The starting design was an antibody Fv that lay across the strands of an FeS cluster biogenesis domain-containing protein, with CDR-H3 at the centre of the interface and CDR-H1 and CDR-L2 on its flanks. Nothing was measured experimentally; all structures and binding effects were computational predictions.

Target sequence: MLEKLIGAQILTVSDDSIEVKLGDEIHTLEIISDGGGCCGYADFTTNLLYSENDFRNPIITNVVMDDGDDSRCDTSVVTFYGEAKSLVTIESEAGSASGYSYGAFVTLRCKALGIDEDLASW

Starting design: VH: QVQLVQSGAEVKKPGSSVKVSCKASGYIFDVYKISWVRQAPGQGLEYLGYIIPVNGETNYNDKFKGRVTITADKSTSTAYMELSSLRSEDTAVYYCARGYMYLRSSLFGVWGQGTMVTVSS VL: DVVMTQSPLSLPVTLGQPASISCRSSQSLLDSKGNNWLYWFQQRPGQSPRRLIYKASILSSGVPDRFSGSGSGTDFTLKISRVEAEDVGVYYCMQGIQLPYTFGQGTKLEIK

Folding the sequences together gives this model.
């Protein structure tokens, strides 16, 4: 339910978290990954696409997820858009080097907002 | 399905320029990197540079700095590579390839079909 | 620039037999998080390159399990457990640790 983030202000962006203000409340979106079994992998990057000197606390106007279609791994790019500019992307991959292990994931989570979105899972 | 379709073969004279196109489909063009690689006949692969369409970020291999310009048109989902001051040693097949903007695991994961550029007097 | 050196440059193999290709880098490809940014590509005759392996050992989509990659730091190996006719082509290693990305010279695999 990433639509719940529309209207939120981005406060901070780190490697594995995004702090937002929605109404009077501050929430932390966590990006959580786990490689699963012995031979699985999970990888992601969180990319800030604006200068905080130029745009302080921009407002999210849309969130779009572009899912990959791959037979050996699951992938996605999630983009947080602002009014005139893309703000943040999360690039995610989860899979298995052997092809036999399962349970690798990358998840965007915020319990207070009911967000528990699989960005990639294997 | 993700697809990169390049423009057709070109024959050019030394000193001129060439502009190769790479039209993308099957994904959100703006938030992926397009890289360019070339291969002279019977030779190996050589990296030219990349563009990230969403913010216009580019990188160029210093070997080609000043002669290579990489651009993108988000409205047509098309990347371009322009090589100026052509020499006979620029005769090669030119490829575009897609990857994530920054997550290296997808680097050069999808390739265009290649564009032959022949430079002869 | 990081120099990538492949061995052998020509590799004739009997169908059904194993093949092994070595790649050495002039600098370590191991990052601070323990990832080796080494890639393998296959180029069949008349075709575009195709990525086989990334992070030294992880197979790309659509790549048969008879392919495997190993190694760390500066020394890497691509193996084919049983060569098939469709494996004919040129194999390239590439480093992705720093720009500009650089490729090995290529190894031409042929069926003898």
């Amino acid at each position: 339910m990433l639509e719940k983030l529309i209207g939120a202000q981005i406060l901070t962006v780190s490697d594995d978290s995004i702090e937002v203000k929605l109404g009077d409340e501050i929430h932390t979106l966590e990006i959580i990954s786990d490689g699963g079994g012995c031979c699985g992998y999970a990888d992601f990057t969180t990319n800030l696409l604006y200068s905080e000197n130029d745009f302080r606390n921009p407002i999210i106007t849309n969130v779009v997820m572009d899912d990959g279609d791959d037979s050996r791994c699951d992938t996605s790019v999630v983009t947080f858009y602002g009014e005139a500019k893309s703000l943040v992307t999360i690039e995610s991959e989860a899979g298995s080097a052997s092809g036999y292990s399962y349970g690798a994931f990358v998840t965007l989570r915020c319990k207070a907002l009911g967000i528990d979105e699989d960005l990639a899972s294997w | 399905q993700v697809q990169l379709v390049q423009s057709g073969a070109e024959v050019k004279k030394p000193g001129s320029s060439v502009k190769v196109s790479c039209k993308a489909s099957g994904y959100i063009f703006d938030v992926y990197k397009i890289s360019w690689v070339r291969q002279a006949p019977g030779q190996g692969l050589e990296y030219l540079g990349y563009i990230i369409p969403v913010n216009g970020e580019t990188n160029y291999n210093d070997k080609f700095k000043g002669r290579v310009t990489i651009t993108a048109d988000k409205s047509t989902s098309t990347a371009y590579m322009e090589l100026s001051s052509l020499r006979s040693e620029d005769t090669a097949v030119y490829y575009c390839a897609r990857g994530y903007m920054y997550l290296r695991s997808s680097l050069f994961g999808v390739w265009g079909q290649g564009t032959m550029v022949t430079v002869s007097s | 620039d990081v120099v990538m050196t492949q061995s052998p440059l020509s590799l004739p193999v009997t169908l059904g037999q194993p093949a092994s290709i070595s790649c050495r880098s002039s600098q370590s490809l191991l990052d601070s998080k323990g990832n080796n940014w080494l890639y393998w590509f296959q180029q069949r005759p008349g075709q575009s390159p195709r990525r086989l392996i990334y992070k030294a050992s992880i197979l790309s989509s659509g790549v048969p399990d008879r392919f495997s990659g190993s190694g760390s730091g500066t020394d890497f190996t691509l193996k084919i457990s049983r060569v098939e006719a469709e494996d004919v082509g040129v194999y390239y290693c590439m480093q992705g640790i720093q720009l500009p990305y650089t490729f090995g010279q290529g190894t031409k695999l042929e069926i003898k």

Binder residues carry the prefix H: or L: and are numbered sequentially along each chain; unprefixed residues are the target's. The backbone of H:Met101, H:Tyr102 and H:Leu103 hydrogen-bonded to Glu91, while H:Tyr32 and H:Tyr100 rested on Val77. CDR-L2 met Tyr41 and the stretch from Asp70 to Arg72. Each variant was made from the best design so far, called the parent.

## L:Ser60Pro

The predicted outcome of L:Ser60Pro was no real change in binding. The serine's backbone hydrogen bond to Arg72 disappeared, as did the packing of L:Leu59 there, which suggested that these contacts were dispensable. The parent was retained.

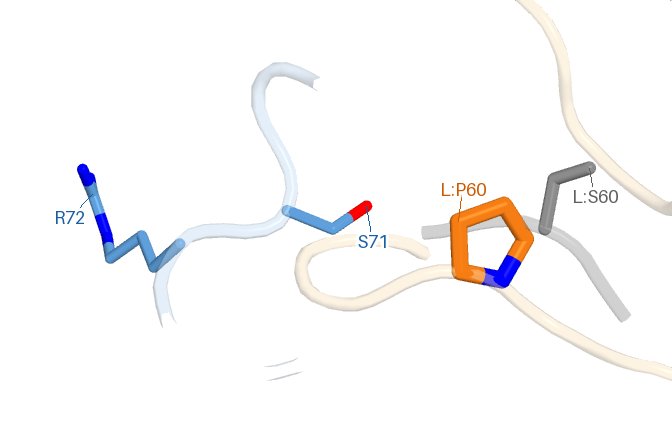
L:Ser60Pro beside Ser71 and Arg72, with the old side chain gray, the new one orange and target residues blue. Throughout, dashed lines are the polar contacts of just the one model drawn; the text counts only contacts that most of the models share.

## H:Val31Tyr/L:Tyr54Glu

Versus the parent, H:Val31Tyr/L:Tyr54Glu was predicted to bind far worse. H:Tyr31 exchanged Thr89 for Thr79, Tyr81 and Ser86. L:Glu54 gave up hydrogen bonds to Tyr41 and Glu93 and placed a negative charge near Glu93, a repulsion that may have outweighed the new contacts.

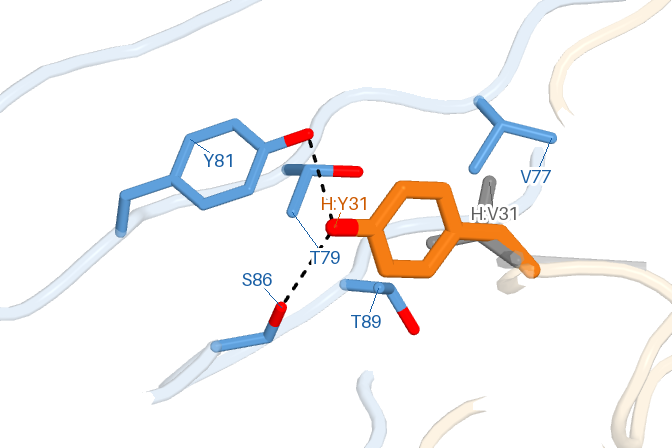
H:Val31Tyr among Thr79, Tyr81, Ser86 and Thr89.

## H:Leu103His/L:Leu59Glu

H:Leu103His/L:Leu59Glu greatly reduced predicted binding, and the complex could not be placed reliably. H:Leu103 had nestled against Asp43, Phe44, Thr45, Glu91 and Ser92, and L:Leu59 against Arg72. Polar replacements may have spoiled that packing.

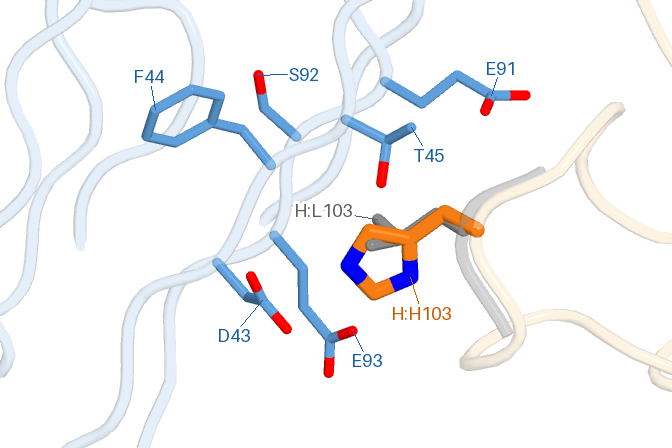
H:Leu103His near Asp43, Phe44, Thr45 and Glu91.

## H:Val54Leu/H:Leu103Tyr/L:Ser61Trp

The computed outcome of H:Val54Leu/H:Leu103Tyr/L:Ser61Trp was a large loss of binding, with no dependable pose. Each substitution enlarged a residue already touching the target, at Leu49, around Thr45 and at Asp70 and Ser71 respectively. Crowding was plausible but could not be traced to one site.

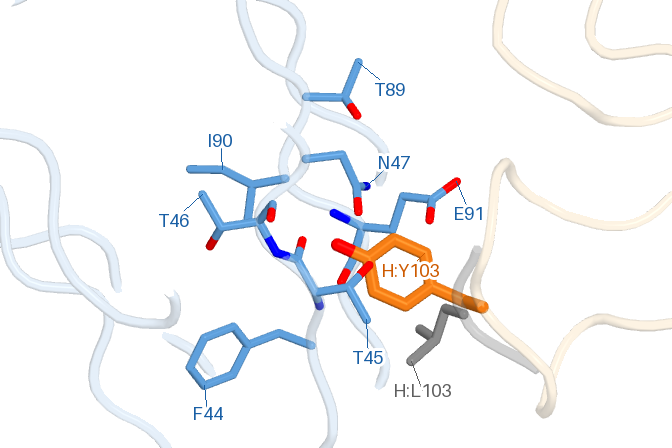
H:Leu103Tyr, laid onto the parent's pose, near Phe44, Thr45 and Glu91.

## L:Ser61His

Compared with the parent, L:Ser61His was predicted to bind better. Serine had touched Asp70 and hydrogen-bonded to Ser71; histidine hydrogen-bonded to Asp70 and lay against both it and Arg72. A polar ring apparently suited this charged surface, although some neighbouring contacts were lost. This variant became the parent.

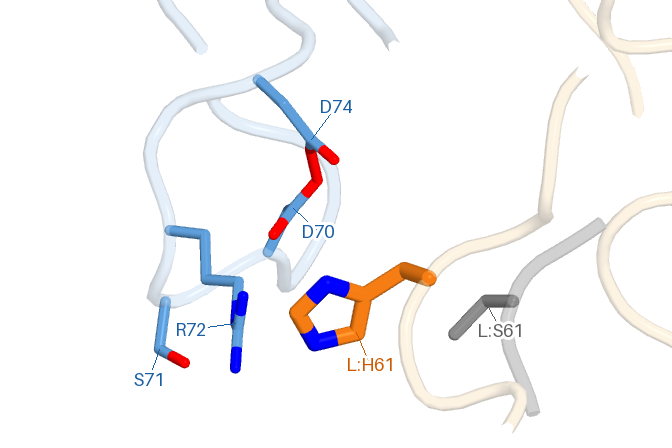
L:Ser61His with Asp70, Ser71, Arg72 and Asp74.

## H:Tyr100His/H:Met101Leu/L:Lys55Trp

H:Tyr100His/H:Met101Leu/L:Lys55Trp reduced modelled binding. The histidine bonded to Thr75 but lacked the tyrosine's contact with Val77 and its hydrogen bonds to the backbone of Ser76 and Ser92. H:Leu101 did not reach Thr89, and L:Trp55 touched Tyr41 without the lysine's hydrogen bond. Any of these losses could have contributed.

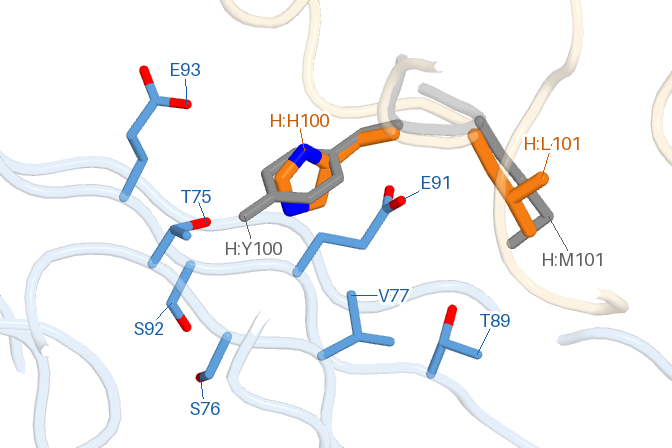
H:Tyr100His/H:Met101Leu near Thr75, Val77, Thr89 and Glu91.

## H:Asp30Glu

H:Asp30Glu brought no appreciable change in predicted binding. The longer side chain formed a hydrogen bond to Ser86, where aspartate had made no lasting contact. That bond may only have repaid the cost of displacing water, and the substitution was not kept.

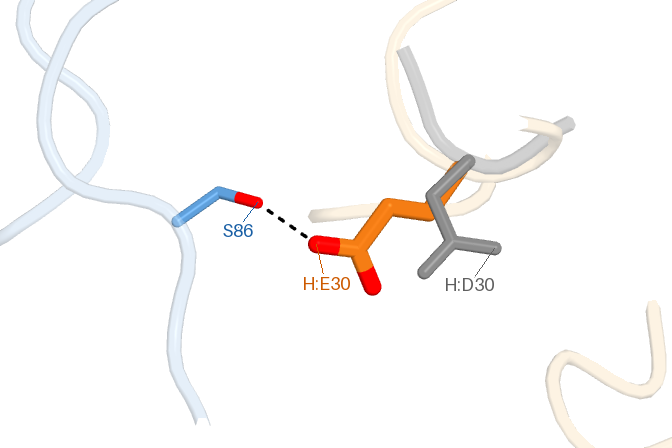
H:Asp30Glu beside Ser86.

## H:Tyr102Arg

Against the parent, H:Tyr102Arg was expected to bind worse. The backbone bond to Glu91 survived, but side-chain packing moved from Asn47 to Thr45. H:Leu103 lost Thr45 and H:Met101 lost Thr89, suggesting that arginine unsettled its neighbours.

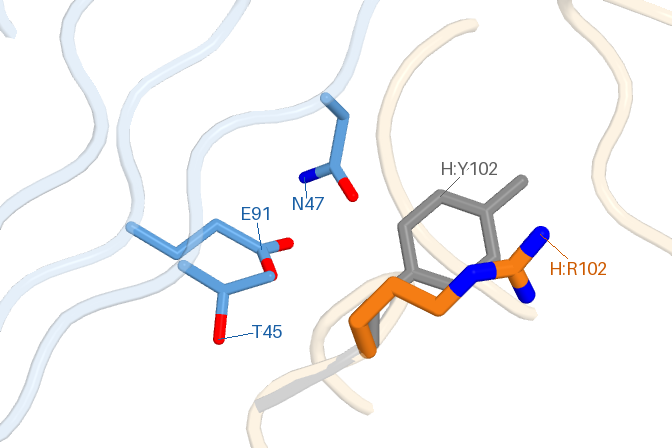
H:Tyr102Arg with Thr45, Asn47 and Glu91.

## H:Tyr27Asn/H:Tyr32Arg/H:Tyr100Asn

H:Tyr27Asn/H:Tyr32Arg/H:Tyr100Asn sharply reduced predicted binding. H:Asn27 settled against Asp66, and H:Arg32 traded Val77 packing for a salt bridge to Asp66. H:Asn100 still touched Val77 and Glu91 but lost the bonds to the target backbone. The new ion pair apparently could not replace what the aromatic residues had supplied.

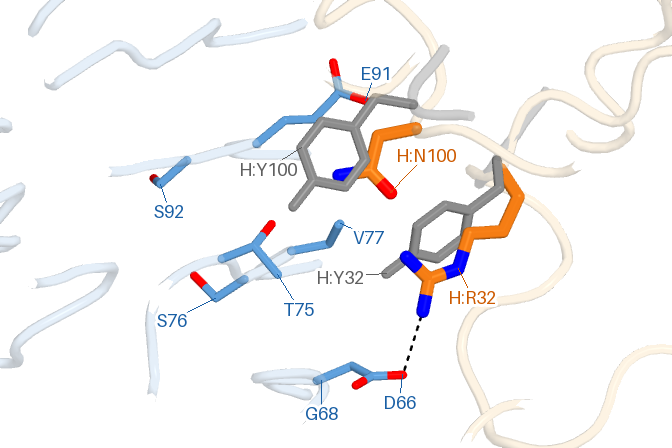
H:Tyr32Arg/H:Tyr100Asn near Asp66, Ser76, Val77 and Glu91.

## H:Tyr32Leu

The modelled outcome of H:Tyr32Leu was a large loss of binding. Tyrosine had leaned on Val77, whereas leucine found no stable partner, and H:Val31 shifted from Thr89 to Val77. Hydrophobicity alone seemed insufficient without the reach and flat face of a ring.

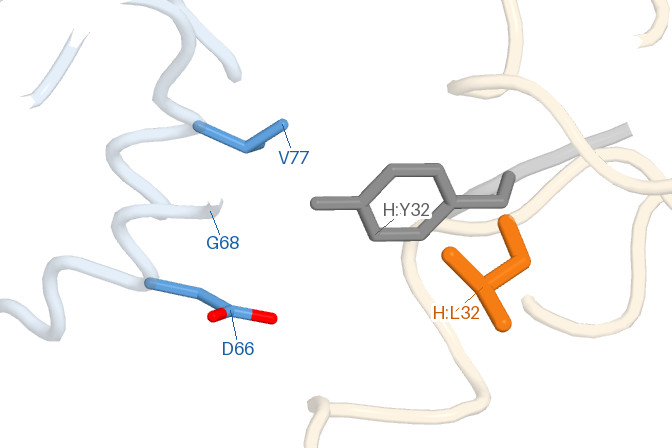
H:Tyr32Leu with Asp66, Gly68 and Val77.

## H:Tyr102Arg/L:Leu30Val

Versus the parent, H:Tyr102Arg/L:Leu30Val was predicted to bind worse. Neither L:Leu30 nor its replacement engaged the target steadily. Arginine this time touched Asn47 as well as Thr45, yet H:Met101 and H:Leu103 again lost packing, which pointed to the same disturbance of CDR-H3.

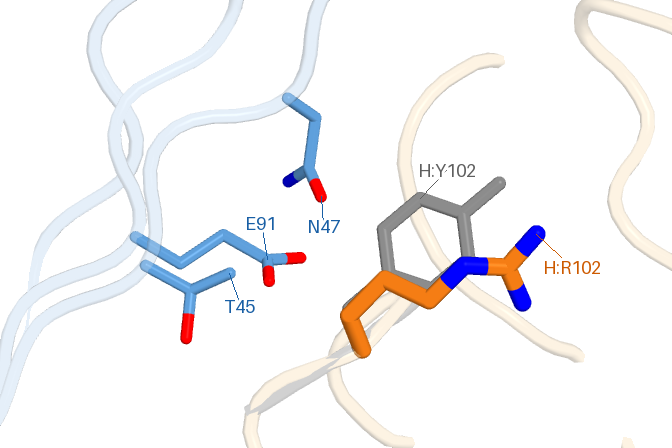
H:Tyr102Arg beside Thr45, Asn47 and Glu91.

## H:Tyr100Arg/H:Tyr102Pro/L:Tyr54His

H:Tyr100Arg/H:Tyr102Pro/L:Tyr54His severely weakened computed binding and left the pose uncertain. The tyrosines had contacted Val77, Asn47 and Tyr41 respectively. Proline also lacks an amide hydrogen and might have disrupted the backbone pairing with Glu91, though its effect was not isolated.

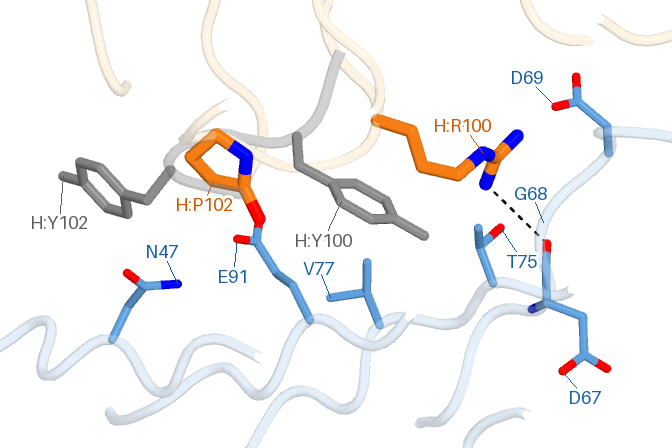
H:Tyr100Arg/H:Tyr102Pro near Asn47, Thr75, Val77 and Glu91.

## H:Tyr27Phe/H:Ile28Thr/H:Tyr102Arg

The predicted outcome of H:Tyr27Phe/H:Ile28Thr/H:Tyr102Arg was a gain in binding. H:Ile28 had packed against Val64 and Asp66; threonine kept its backbone bond to Asp66, added a side-chain hydrogen bond there and touched Tyr81. H:Phe27, like the tyrosine, only grazed Asp66. Because the arginine had been unfavourable alone and again cost its neighbours contacts, the gain probably arose in CDR-H1. All three substitutions passed into the new parent.

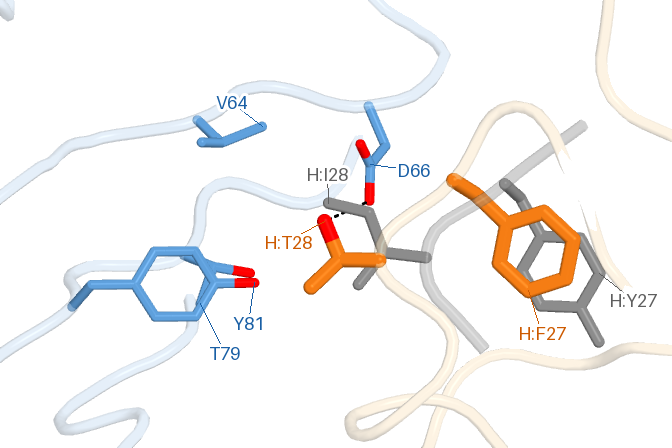
H:Tyr27Phe/H:Ile28Thr with Val64, Asp66, Thr79 and Tyr81.

## H:Phe27Tyr/L:His61Ser

Relative to that parent, H:Phe27Tyr/L:His61Ser was modelled to bind far worse. Serine recovered its bonds to Ser71 but lacked the histidine's contact, by then with Asp74. H:Tyr27 remained marginal at Asp66, and H:Tyr100 lost its bond to Ser76. The result fitted the earlier preference for L:His61, although either reversion could have contributed.

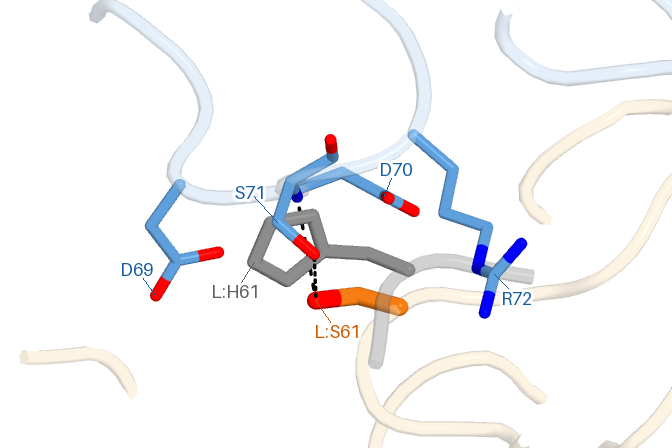
L:His61Ser near Asp70, Ser71 and Arg72, with the parent laid onto the variant's pose.

## H:Tyr32Phe/H:Ser106Thr

H:Tyr32Phe/H:Ser106Thr enhanced predicted binding. Phenylalanine forfeited a hydrogen bond to Asp66 but stayed against Asp66 and Val77, implying that the ring mattered more than the hydroxyl. H:Thr106 brushed Thr75, where serine had made no steady contact, and H:Leu103 regained Thr45. These small changes did not clearly explain the gain. Both substitutions were carried forward.

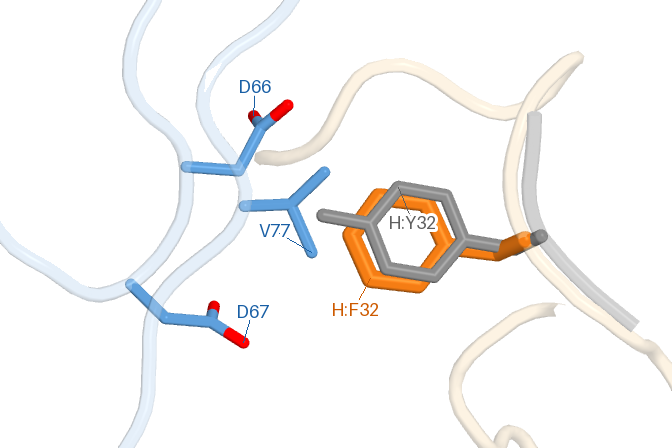
H:Tyr32Phe with Asp66, Asp67 and Val77.

## H:Tyr100Pro

The computed outcome of H:Tyr100Pro was a loss of binding. Tyrosine had spanned Thr75, Ser76, Val77 and Glu91, hydrogen-bonding to Asp67, Thr75 and the Ser76 backbone. Proline merely skimmed Gly68 and Glu91, and was presumably too short to fill the site. H:Arg98 also lost its salt bridge to Asp67.

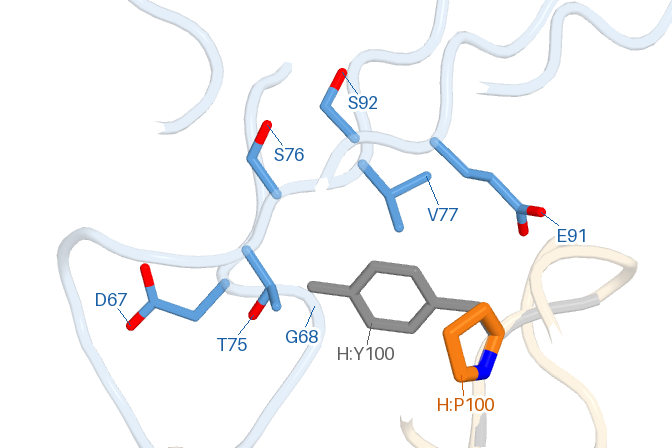
H:Tyr100Pro near Asp67, Gly68, Thr75, Val77 and Glu91.

## The final design and the target's preferences

The best design combined H:Tyr27Phe/H:Ile28Thr/H:Tyr32Phe/H:Tyr102Arg/H:Ser106Thr with L:Ser61His. It was predicted to bind far better than the start, through a confidently modelled interface.

Final design: VH: QVQLVQSGAEVKKPGSSVKVSCKASGFTFDVFKISWVRQAPGQGLEYLGYIIPVNGETNYNDKFKGRVTITADKSTSTAYMELSSLRSEDTAVYYCARGYMRLRSTLFGVWGQGTMVTVSS VL: DVVMTQSPLSLPVTLGQPASISCRSSQSLLDSKGNNWLYWFQQRPGQSPRRLIYKASILSHGVPDRFSGSGSGTDFTLKISRVEAEDVGVYYCMQGIQLPYTFGQGTKLEIK

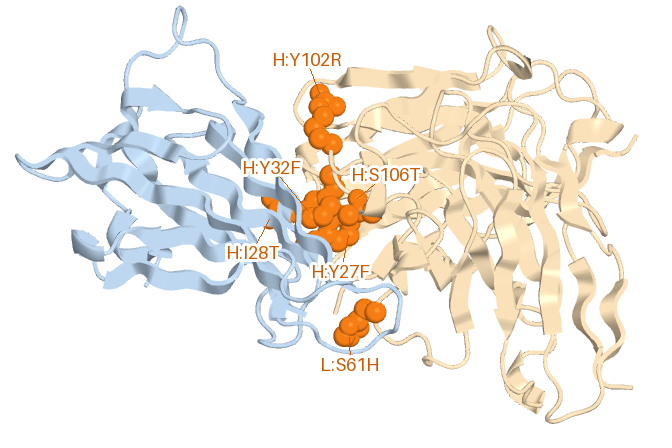
The final complex, with the target pale blue, the binder pale orange and side chains that differ from the start as orange spheres.

The predictions favoured a CDR-H3 whose backbone, from H:101 to H:103, paired with Glu91, supported by tyrosine at H:100 and leucine at H:103. In CDR-H1 they favoured an aromatic ring at H:32 over Val77 and, less certainly, a small hydroxyl-bearing residue at H:28 beside Asp66, introduced together with H:Phe27. On the light chain, histidine at L:61 suited the charged stretch from Asp70 to Asp74.

They disfavoured leucine at H:32, proline at H:100 and arginine at H:102 on its own. Combined substitutions also cautioned against other replacements of H:Tyr100, polar or bulky rings at H:103, and an acid at L:54 facing Glu93. Overall, added hydrogen bonds and salt bridges appeared to be poor compensation for the loss of well-fitted aromatic packing.